# Nanobody variants against an Erythrobacter anti-sigma factor antagonist

The target was an anti-sigma factor antagonist from Erythrobacter.

Target sequence: MTGAELDWKTEERGSALIIAPSGRVDESTADNFKTNLIEHVKAAPANAVIDLAGIDYMSSRGLRALTLAQRAGQETDTTIVLARPNETMREILAISRYDMVFRVADTIEDAIGH

Starting nanobody, numbered sequentially along the chain: EVQLLESGGGEVQPGGSLRLSCAASGFTFSLSSLSWYRQAPGKQREWVSTINKLGATFYAESVKGRFTISRDNAKNTLYLQMSSLRAEDTAVYYCAKENRDVSRRYARIEYYWGQGTLVTVKP

Backbone model:
């Protein structure tokens, strides 16, 4: 599929916006991923939870988009949490050391806190 | 030390109005997002409203159009103007600030809470 788009779903949960993209973040989709992610992070009340359960793979451009989204969140004092990475995504986050830069949660409930 | 102190609660008739205040200290107020939560007897604490550091406001669906969150950065004070109050709004209202500690060891978002102020809407 070379349509350059991911599927996006969002859900408000209290002060958090759950942002759930689906698909692969590769060279063809990376710009869509970046643009939509930043837009959603800016719309989050206090927390942006990026639900990775639907993400099969992420390129280095996808990882850079996470960094740019984090910068966008800093402008509004919005916390970004990565949630529910699959095994492949856990390895990508660990190798890139993004698990040392972002909060990573196993469940949406853990990501939201209370 | 982060401190949040709510005030302004009381008894009110249905359709009435109250203004809650939260006096804050121990952090840079103007750079922080701040929230109101509430907890009715026997229920879980639920989110009411947030105002971010740029002044954008967000509301739970149940209070949209009736409640207005605002902030006064000069007084380090957060407000909640409540109008058209209903019995369902009866709760202890809490001011809350998210702990944005940069520690990477915490996956769960943590909050600082005030002691709360009781709002009672008479039947």
């Amino acid at each position: 599929m070379t349509g350059a788009e991911l599927d996006w779903k969002t859900e408000e949960r209290g002060s958090a916006l759950i942002i759930a993209p689906s698909g692969r973040v590769d060279e063809s989709t990376a710009d869509n991923f970046k643009t939509n992610l930043i837009e959603h992070v800016k719309a989050a009340p206090a927390n942006a939870v990026i639900d990775l359960a639907g993400i099969d793979y992420m390129s280095s451009r996808g990882l850079r988009a996470l960094t740019l989204a984090q910068r966008a969140g800093q402008e509004t004092d919005t916390t970004i949490v990565l949630a529910r990475p699959n095994e492949t995504m856990r390895e990508i986050l660990a190798i890139s050391r993004y698990d040392m830069v972002f909060r990573v949660a196993d469940t949406i409930e853990d990501a939201i806190g209370h | 030390e982060v401190q949040l102190l709510e005030s302004g609660g009381g008894e009110v008739q249905p359709g009435g109005s109250l203004r809650l205040s939260c006096a804050a200290s121990g952090f840079t107020f103007s750079l922080s997002s701040l929230s109101w939560y509430r907890q009715a007897p026997g229920k879980q604490r639920e989110w009411v409203s947030t105002i971010n550091k740029l002044g954008a406001t967000f509301y739970a669906e149940s209070v949209k159009g009736r409640f207005t969150i605002s902030r006064d950065n000069a007084k380090n004070t957060l407000y909640l103007q409540m109008s058209s109050l209903r019995a369902e709004d009866t709760a202890v209202y809490y001011c809350a600030k998210e702990n944005r500690d940069v520690s990477r060891r915490y996956a769960r978002i943590e909050y600082y809470w005030g002691q709360g102020t009781l709002v009672t809407v008479k039947p």

All structures and binding effects described here were computed with a model, and none was measured.

## CDR2 and the far end of CDR3

The first trial combined T50W in CDR2 with Y111S in CDR3, and the variant was predicted to bind far more weakly than the start. The binder's Thr50 had rested on target Pro45, while its Tyr111 had hydrogen-bonded to target Ser15 and Asn47 and lain against His114. The variant could not be placed reliably on the target. Tryptophan may have crowded the proline, or serine may have been too short to reach the tyrosine's partners.

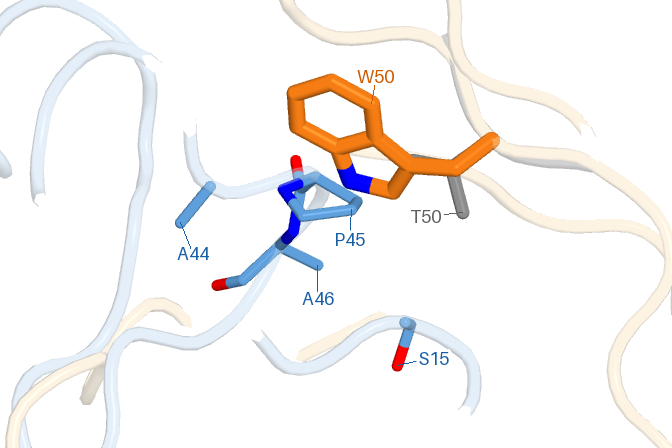
T50W overlaid on the earlier pose, with the old side chain gray, the new one orange and target Ser15, Ala44, Pro45 and Ala46 blue. In every panel, a dashed line is a polar contact in that particular model; the text goes by what most predictions agree on, which may be fewer bonds.

## The loops around target Asp77

With F58A in CDR2 and R100L in CDR3, computed binding went down sharply. The binder's Phe58 had covered target Ala43, Ala44 and Pro45, a small nonpolar patch suited to an aromatic ring. Its Arg100 had made a salt bridge to target Asp77 and hydrogen bonds to that residue's backbone and to Thr79. No dependable complex emerged, and either loss could have been responsible.

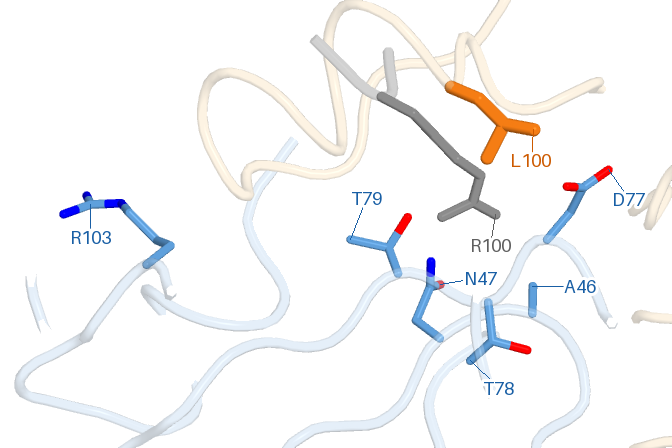
R100L near target Asp77, Thr78 and Thr79.

S33D, alone in CDR1, was predicted to impair binding severely. The binder's Ser33 had hydrogen-bonded to the backbone of target Thr76 and Asp77, and its own backbone had bonded to Asp77. The variant had no trustworthy pose, but a larger, negative side chain would probably be unwelcome beside backbone carbonyls and another carboxylate.

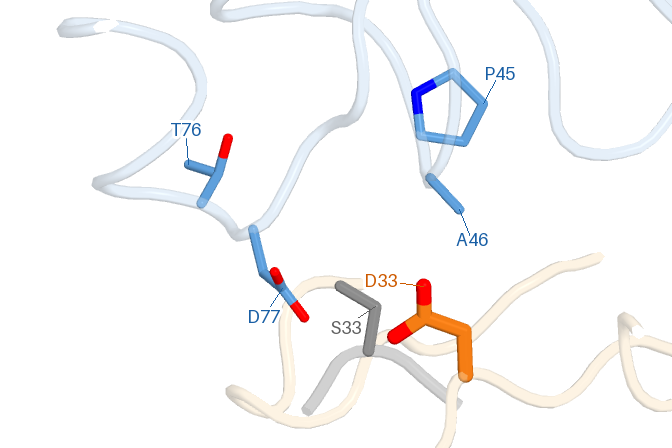
S33D beside target Thr76 and Asp77.

K53A in CDR2 and R108G in CDR3 together gave higher predicted affinity, and this variant became the running best. The binder's Lys53 had stretched along target Glu75, Thr76 and Asp77 and bonded to the backbone of Gln74. Alanine instead sat against Thr76, with a hydrogen bond between their backbones. Binder position 108 gave up a salt bridge to target Asp110 and gained a backbone hydrogen bond to target Arg103, which the binder's Val102 and Ala107 now also touched. Trimming long side chains may have let the backbones settle closer, though the credit could not be divided.

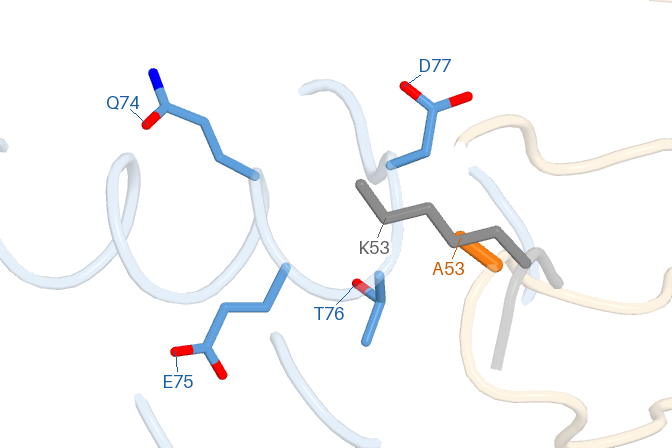
K53A alongside target Gln74, Glu75, Thr76 and Asp77.

## The patches at target Pro45 and Arg103

On that background, T50S with Y111W was predicted to bind much more weakly. The binder's Thr50 had touched target Pro45 and Ala46, and its Tyr111 had hydrogen-bonded to target Ser15 and Asn47. No convincing arrangement was found for the variant. Serine lacks threonine's methyl group and tryptophan lacks tyrosine's hydroxyl, so each change may have removed something useful despite looking conservative.

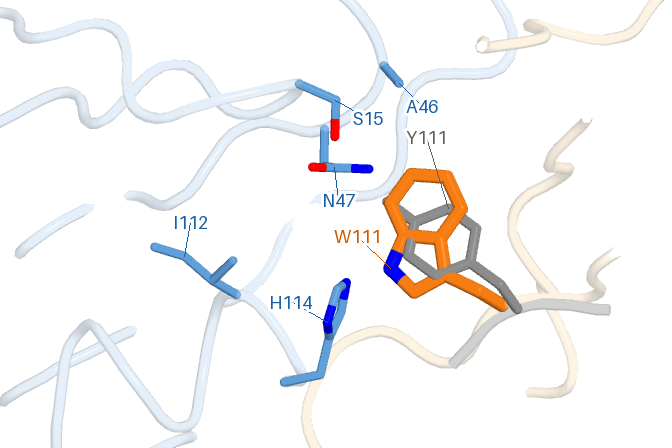
Y111W among target Ser15, Asn47 and His114.

The next trial paired A107G and E110Y in CDR3, and predicted affinity was far lower. The binder's Ala107 had nestled against target Arg103, Val104 and Ala105, whereas its Glu110 had no consistent partner. Glycine may have loosened the loop and tyrosine may have reshaped it, but the new complex was too uncertain to tell.

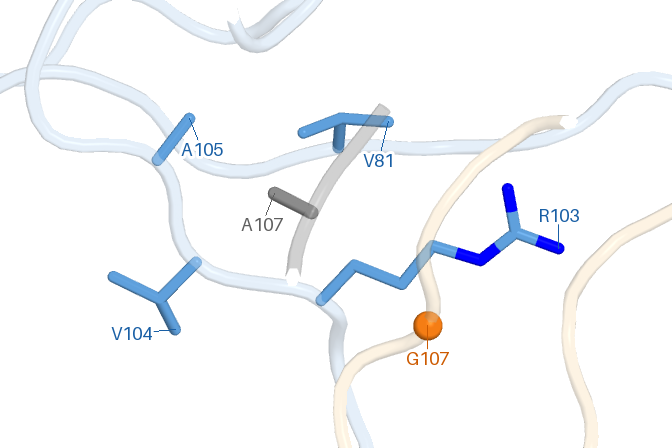
A107G overlaid on the earlier pose, near target Arg103, Val104 and Ala105.

Computed binding also went down steeply with N99Y alone. The binder's Asn99, in CDR3, had only grazed target Arg103, and the variant had no reliable pose. The contacts did not explain so large an effect, although a bulky ring might have disturbed the loop's fold.

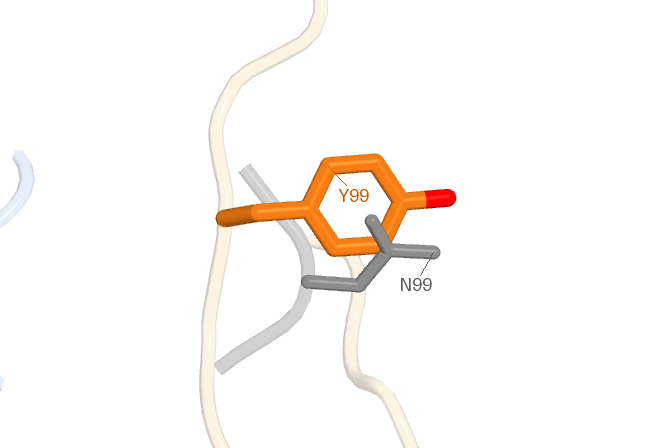
N99Y, with no target residue near enough to be drawn.

F58W and G108D together were predicted to impair binding greatly. The binder's Phe58 had lain on target Ala44 and Pro45, and its Gly108 backbone had bonded to target Arg103. With the variant's placement unresolved, the cause remained open. The indole may have been too big for the patch, or aspartate may have resisted a backbone shape that glycine allowed.

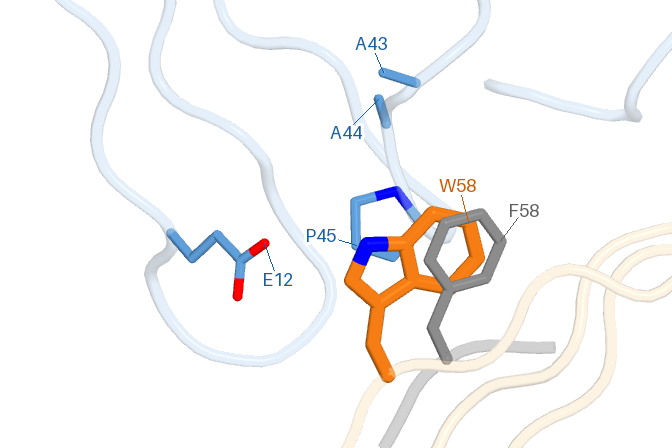
F58W by target Ala43, Ala44 and Pro45.

## CDR3 from target Asp77 to Phe102

A variant carrying R100H and R104I was predicted to bind more tightly and became the running best. The binder's His100 kept a hydrogen bond to target Asp77 but lost arginine's salt bridge and its bond to Thr79. The binder's Arg104 had merely brushed the target, whereas isoleucine packed against target Val101, Phe102 and Arg103. A branched hydrocarbon suits this largely nonpolar stretch, and may have outweighed the losses, which included the packing of binder Val102 and Ala107 on target Arg103. Neither change was tested alone.

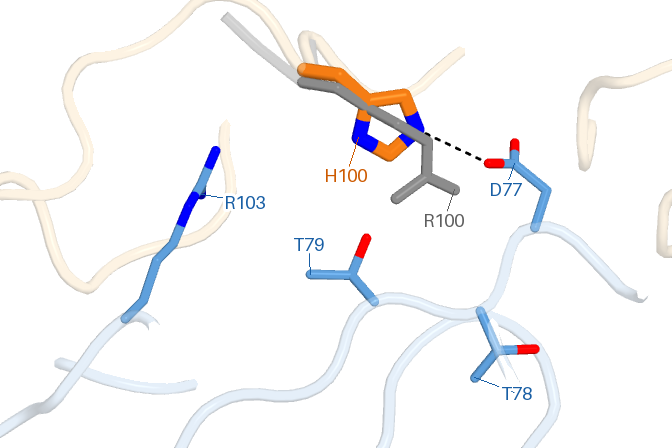
R100H near target Asp77, Thr79 and Arg103.

H100K followed by itself, and computed binding went up, so the lysine was carried forward. It replaced histidine's hydrogen bond to target Asp77 with a salt bridge. Lysine is more dependably charged than histidine, which probably made it the better partner for a carboxylate. Nearby, the binder's Glu98 gained packing on target Thr79, and backbone bonding to target Arg103 moved from the binder's Gly108 to its Val102 and Ser103.

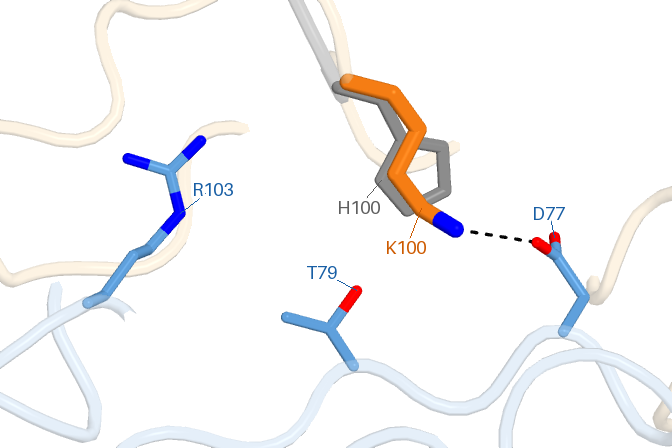
H100K with target Asp77, Thr79 and Arg103.

Predicted affinity was lower when A53K was combined with I104P. The binder's Lys53 regained its contacts along target Gln74 to Asp77 but lost the backbone bond with Thr76. Its Pro104 kept no stable contact, where isoleucine had spanned target Met100 to Arg103. Either loss could have mattered, and proline may also have constrained the loop.

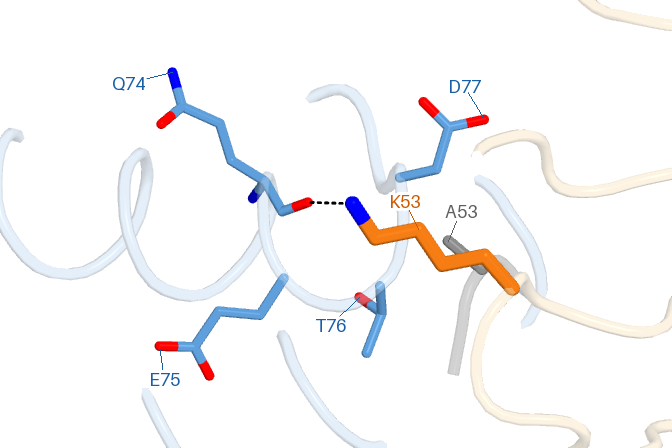
A53K alongside target Gln74 to Asp77.

## Small side chains near target Thr76 and Ala105

The single CDR2 change N52Y was predicted to impair binding heavily. The binder's Asn52 had been tucked against target Thr76, and the variant could not be positioned with any certainty. There was probably too little room for a ring where the chains ran so close.

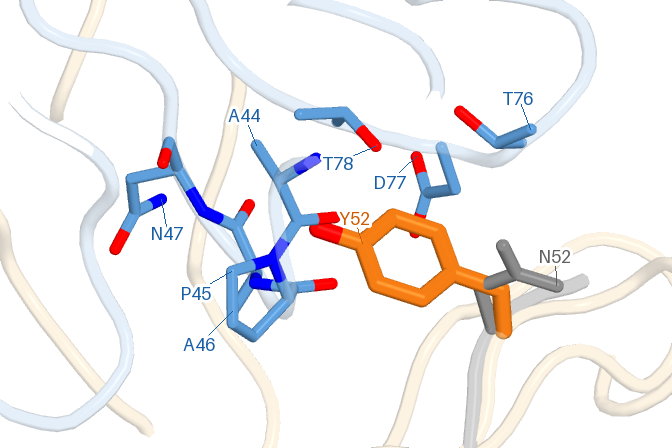
N52Y overlaid on the earlier pose, near target Pro45, Thr76 and Asp77.

S33G left computed binding essentially unchanged, and the running best kept its serine. Glycine made the same backbone hydrogen bond to target Asp77. In CDR3, bonding to target Arg103 shifted from the binder's Val102, Ser103 and Tyr106 to its Gly108. The serine hydroxyl thus seemed dispensable here, suggesting that aspartate had earlier suffered from its added charge or bulk.

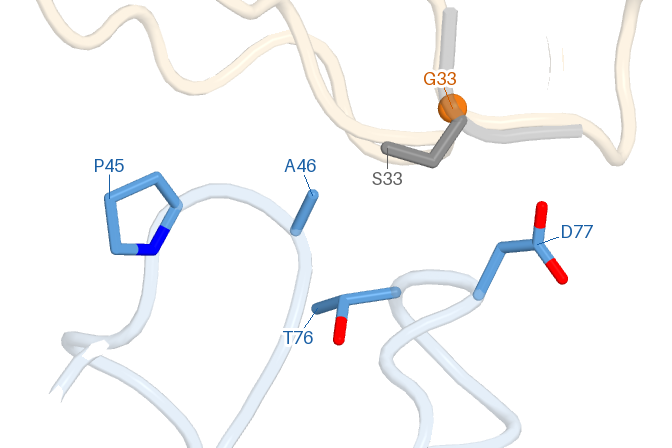
S33G beside target Thr76 and Asp77.

Tried on its own, A107G gave lower predicted affinity. The binder's Ala107 had rested on target Ala105, while glycine only skimmed target Arg103 and Val104. The binder's Val102, Ser103 and Ile104 also lost contacts with target Arg103, although its Gly108 gained a backbone bond there. The alanine methyl seemed to help seat this whole stretch of CDR3.

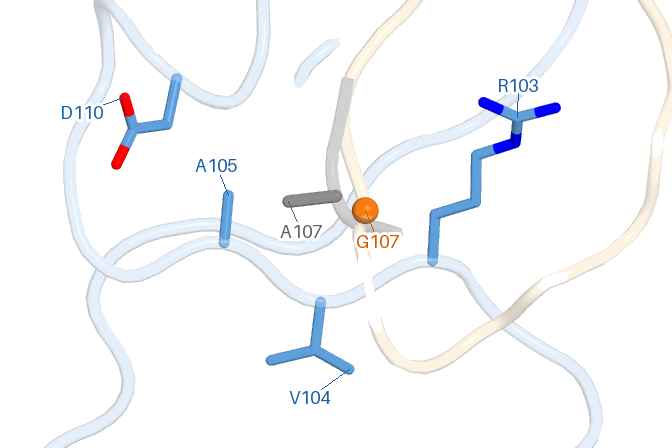
A107G near target Arg103, Val104 and Ala105.

## The faces at target Ala46, Asp77 and Arg103

With T50I and K100Y, the nanobody was predicted to bind far more weakly. The binder's Thr50 had fitted against target Pro45 and Ala46, and its Lys100 had paired with target Asp77. No credible pose was obtained. Tyrosine cannot form that salt bridge, and isoleucine may have fitted poorly, but their effects could not be separated.

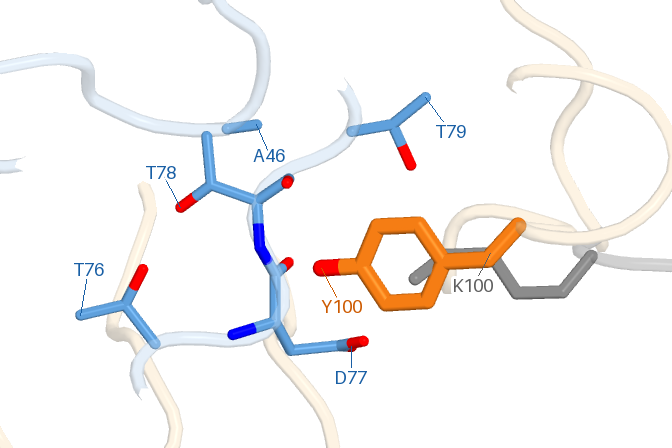
K100Y overlaid on the earlier pose, by target Asp77, Thr78 and Thr79.

S32Y in CDR1 came with I104N, and computed binding went down a long way. The binder's Tyr32 leaned on target Asp77, which serine had hardly reached, but its Asn104 kept none of isoleucine's packing on target Met100 to Arg103. The binder's Arg105 and Tyr106 found new contacts with target Met100 and Val104, respectively, while its Val102 and Ser103 lost their bonds to target Arg103. A polar amide facing a nonpolar patch was a plausible cause, though the tyrosine could have contributed.

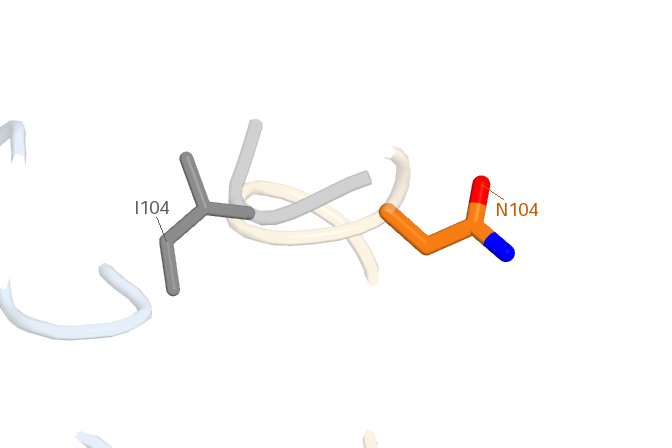
I104N, with the old binder overlaid on the new pose and no target residue near enough to be drawn.

Pairing S32Y with K100D also made predicted affinity much lower. The binder's Ser32 had scarcely met target Asp77, whereas its Lys100 had formed the salt bridge. The variant's placement was uncertain, but repulsion between the aspartates seemed likely. Because the binder's Tyr32 was never tried alone, it could not be cleared.

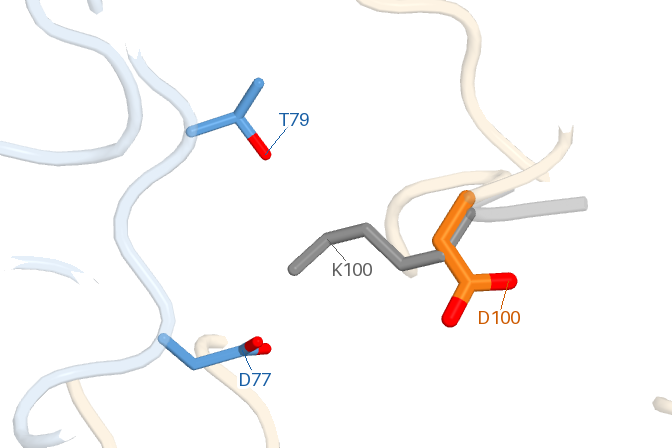
K100D overlaid on the earlier pose, near target Asp77 and Thr79.

S35Y in CDR1 and S103G in CDR3 were predicted to impair binding. The binder's Tyr35 packed on target Ala46, which serine had only just reached, while its Gly103 lost the backbone bond to target Arg103. The binder's Thr50 exchanged packing on target Ala46 for a bond to the Pro45 backbone. Hydrogen bonds from binder Ala53 to target Thr76 and from binder Glu98 to target Asn47 disappeared. The ring may have displaced its neighbours, or glycine may have slackened CDR3.

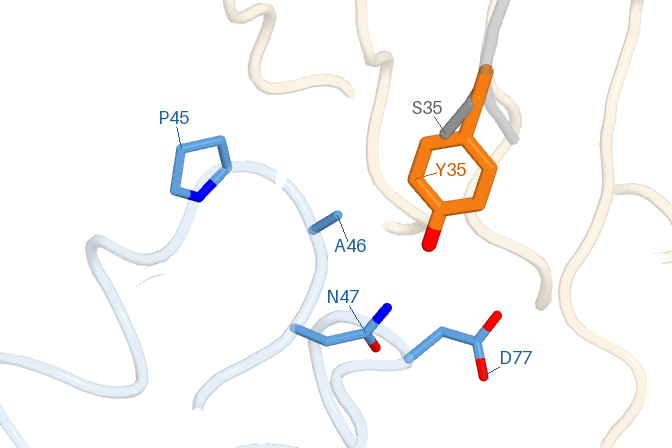
S35Y near target Pro45, Ala46 and Asn47.

## The whole interface

The best design overall was the one reached with H100K. It differed from the start by K53A, R100K, R104I and R108G, was predicted to bind far more tightly, and had a confidently modelled interface.

Final sequence: EVQLLESGGGEVQPGGSLRLSCAASGFTFSLSSLSWYRQAPGKQREWVSTINALGATFYAESVKGRFTISRDNAKNTLYLQMSSLRAEDTAVYYCAKENKDVSIRYAGIEYYWGQGTLVTVKP

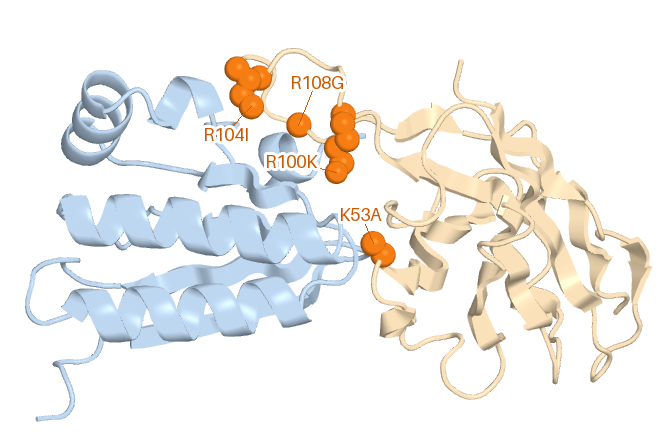
The final complex, with the target pale blue, the binder pale orange and the side chains that differ from the start as orange spheres.

The predictions favored a positive side chain at binder position 100, facing target Asp77, and, on the evidence of paired changes, a hydrophobic one such as isoleucine at 104, against target Met100 to Arg103. They favored small residues where the binder ran close to the target: serine or glycine at 33, alanine at 107, and alanine at 53 together with glycine at 108.

Around target Pro45, the favored design kept the binder's Thr50, Phe58 and framework Trp47. The binder's Tyr37 bonded to target Ser15, its Glu98 and Tyr111 bonded to target Asn47, and its Ile109 packed on target Val81 and Ile112. Of these supporting positions, only 50, 58 and 111 were varied, and never singly.

The predictions disfavored acidic residues near target Asp77, tyrosine at binder positions 52 and 99, and variants that gave up the packing at binder position 104. Every variant that introduced a tyrosine or tryptophan had lower predicted affinity, so this surface appeared to prefer a close backbone fit and well-placed charge over added bulk.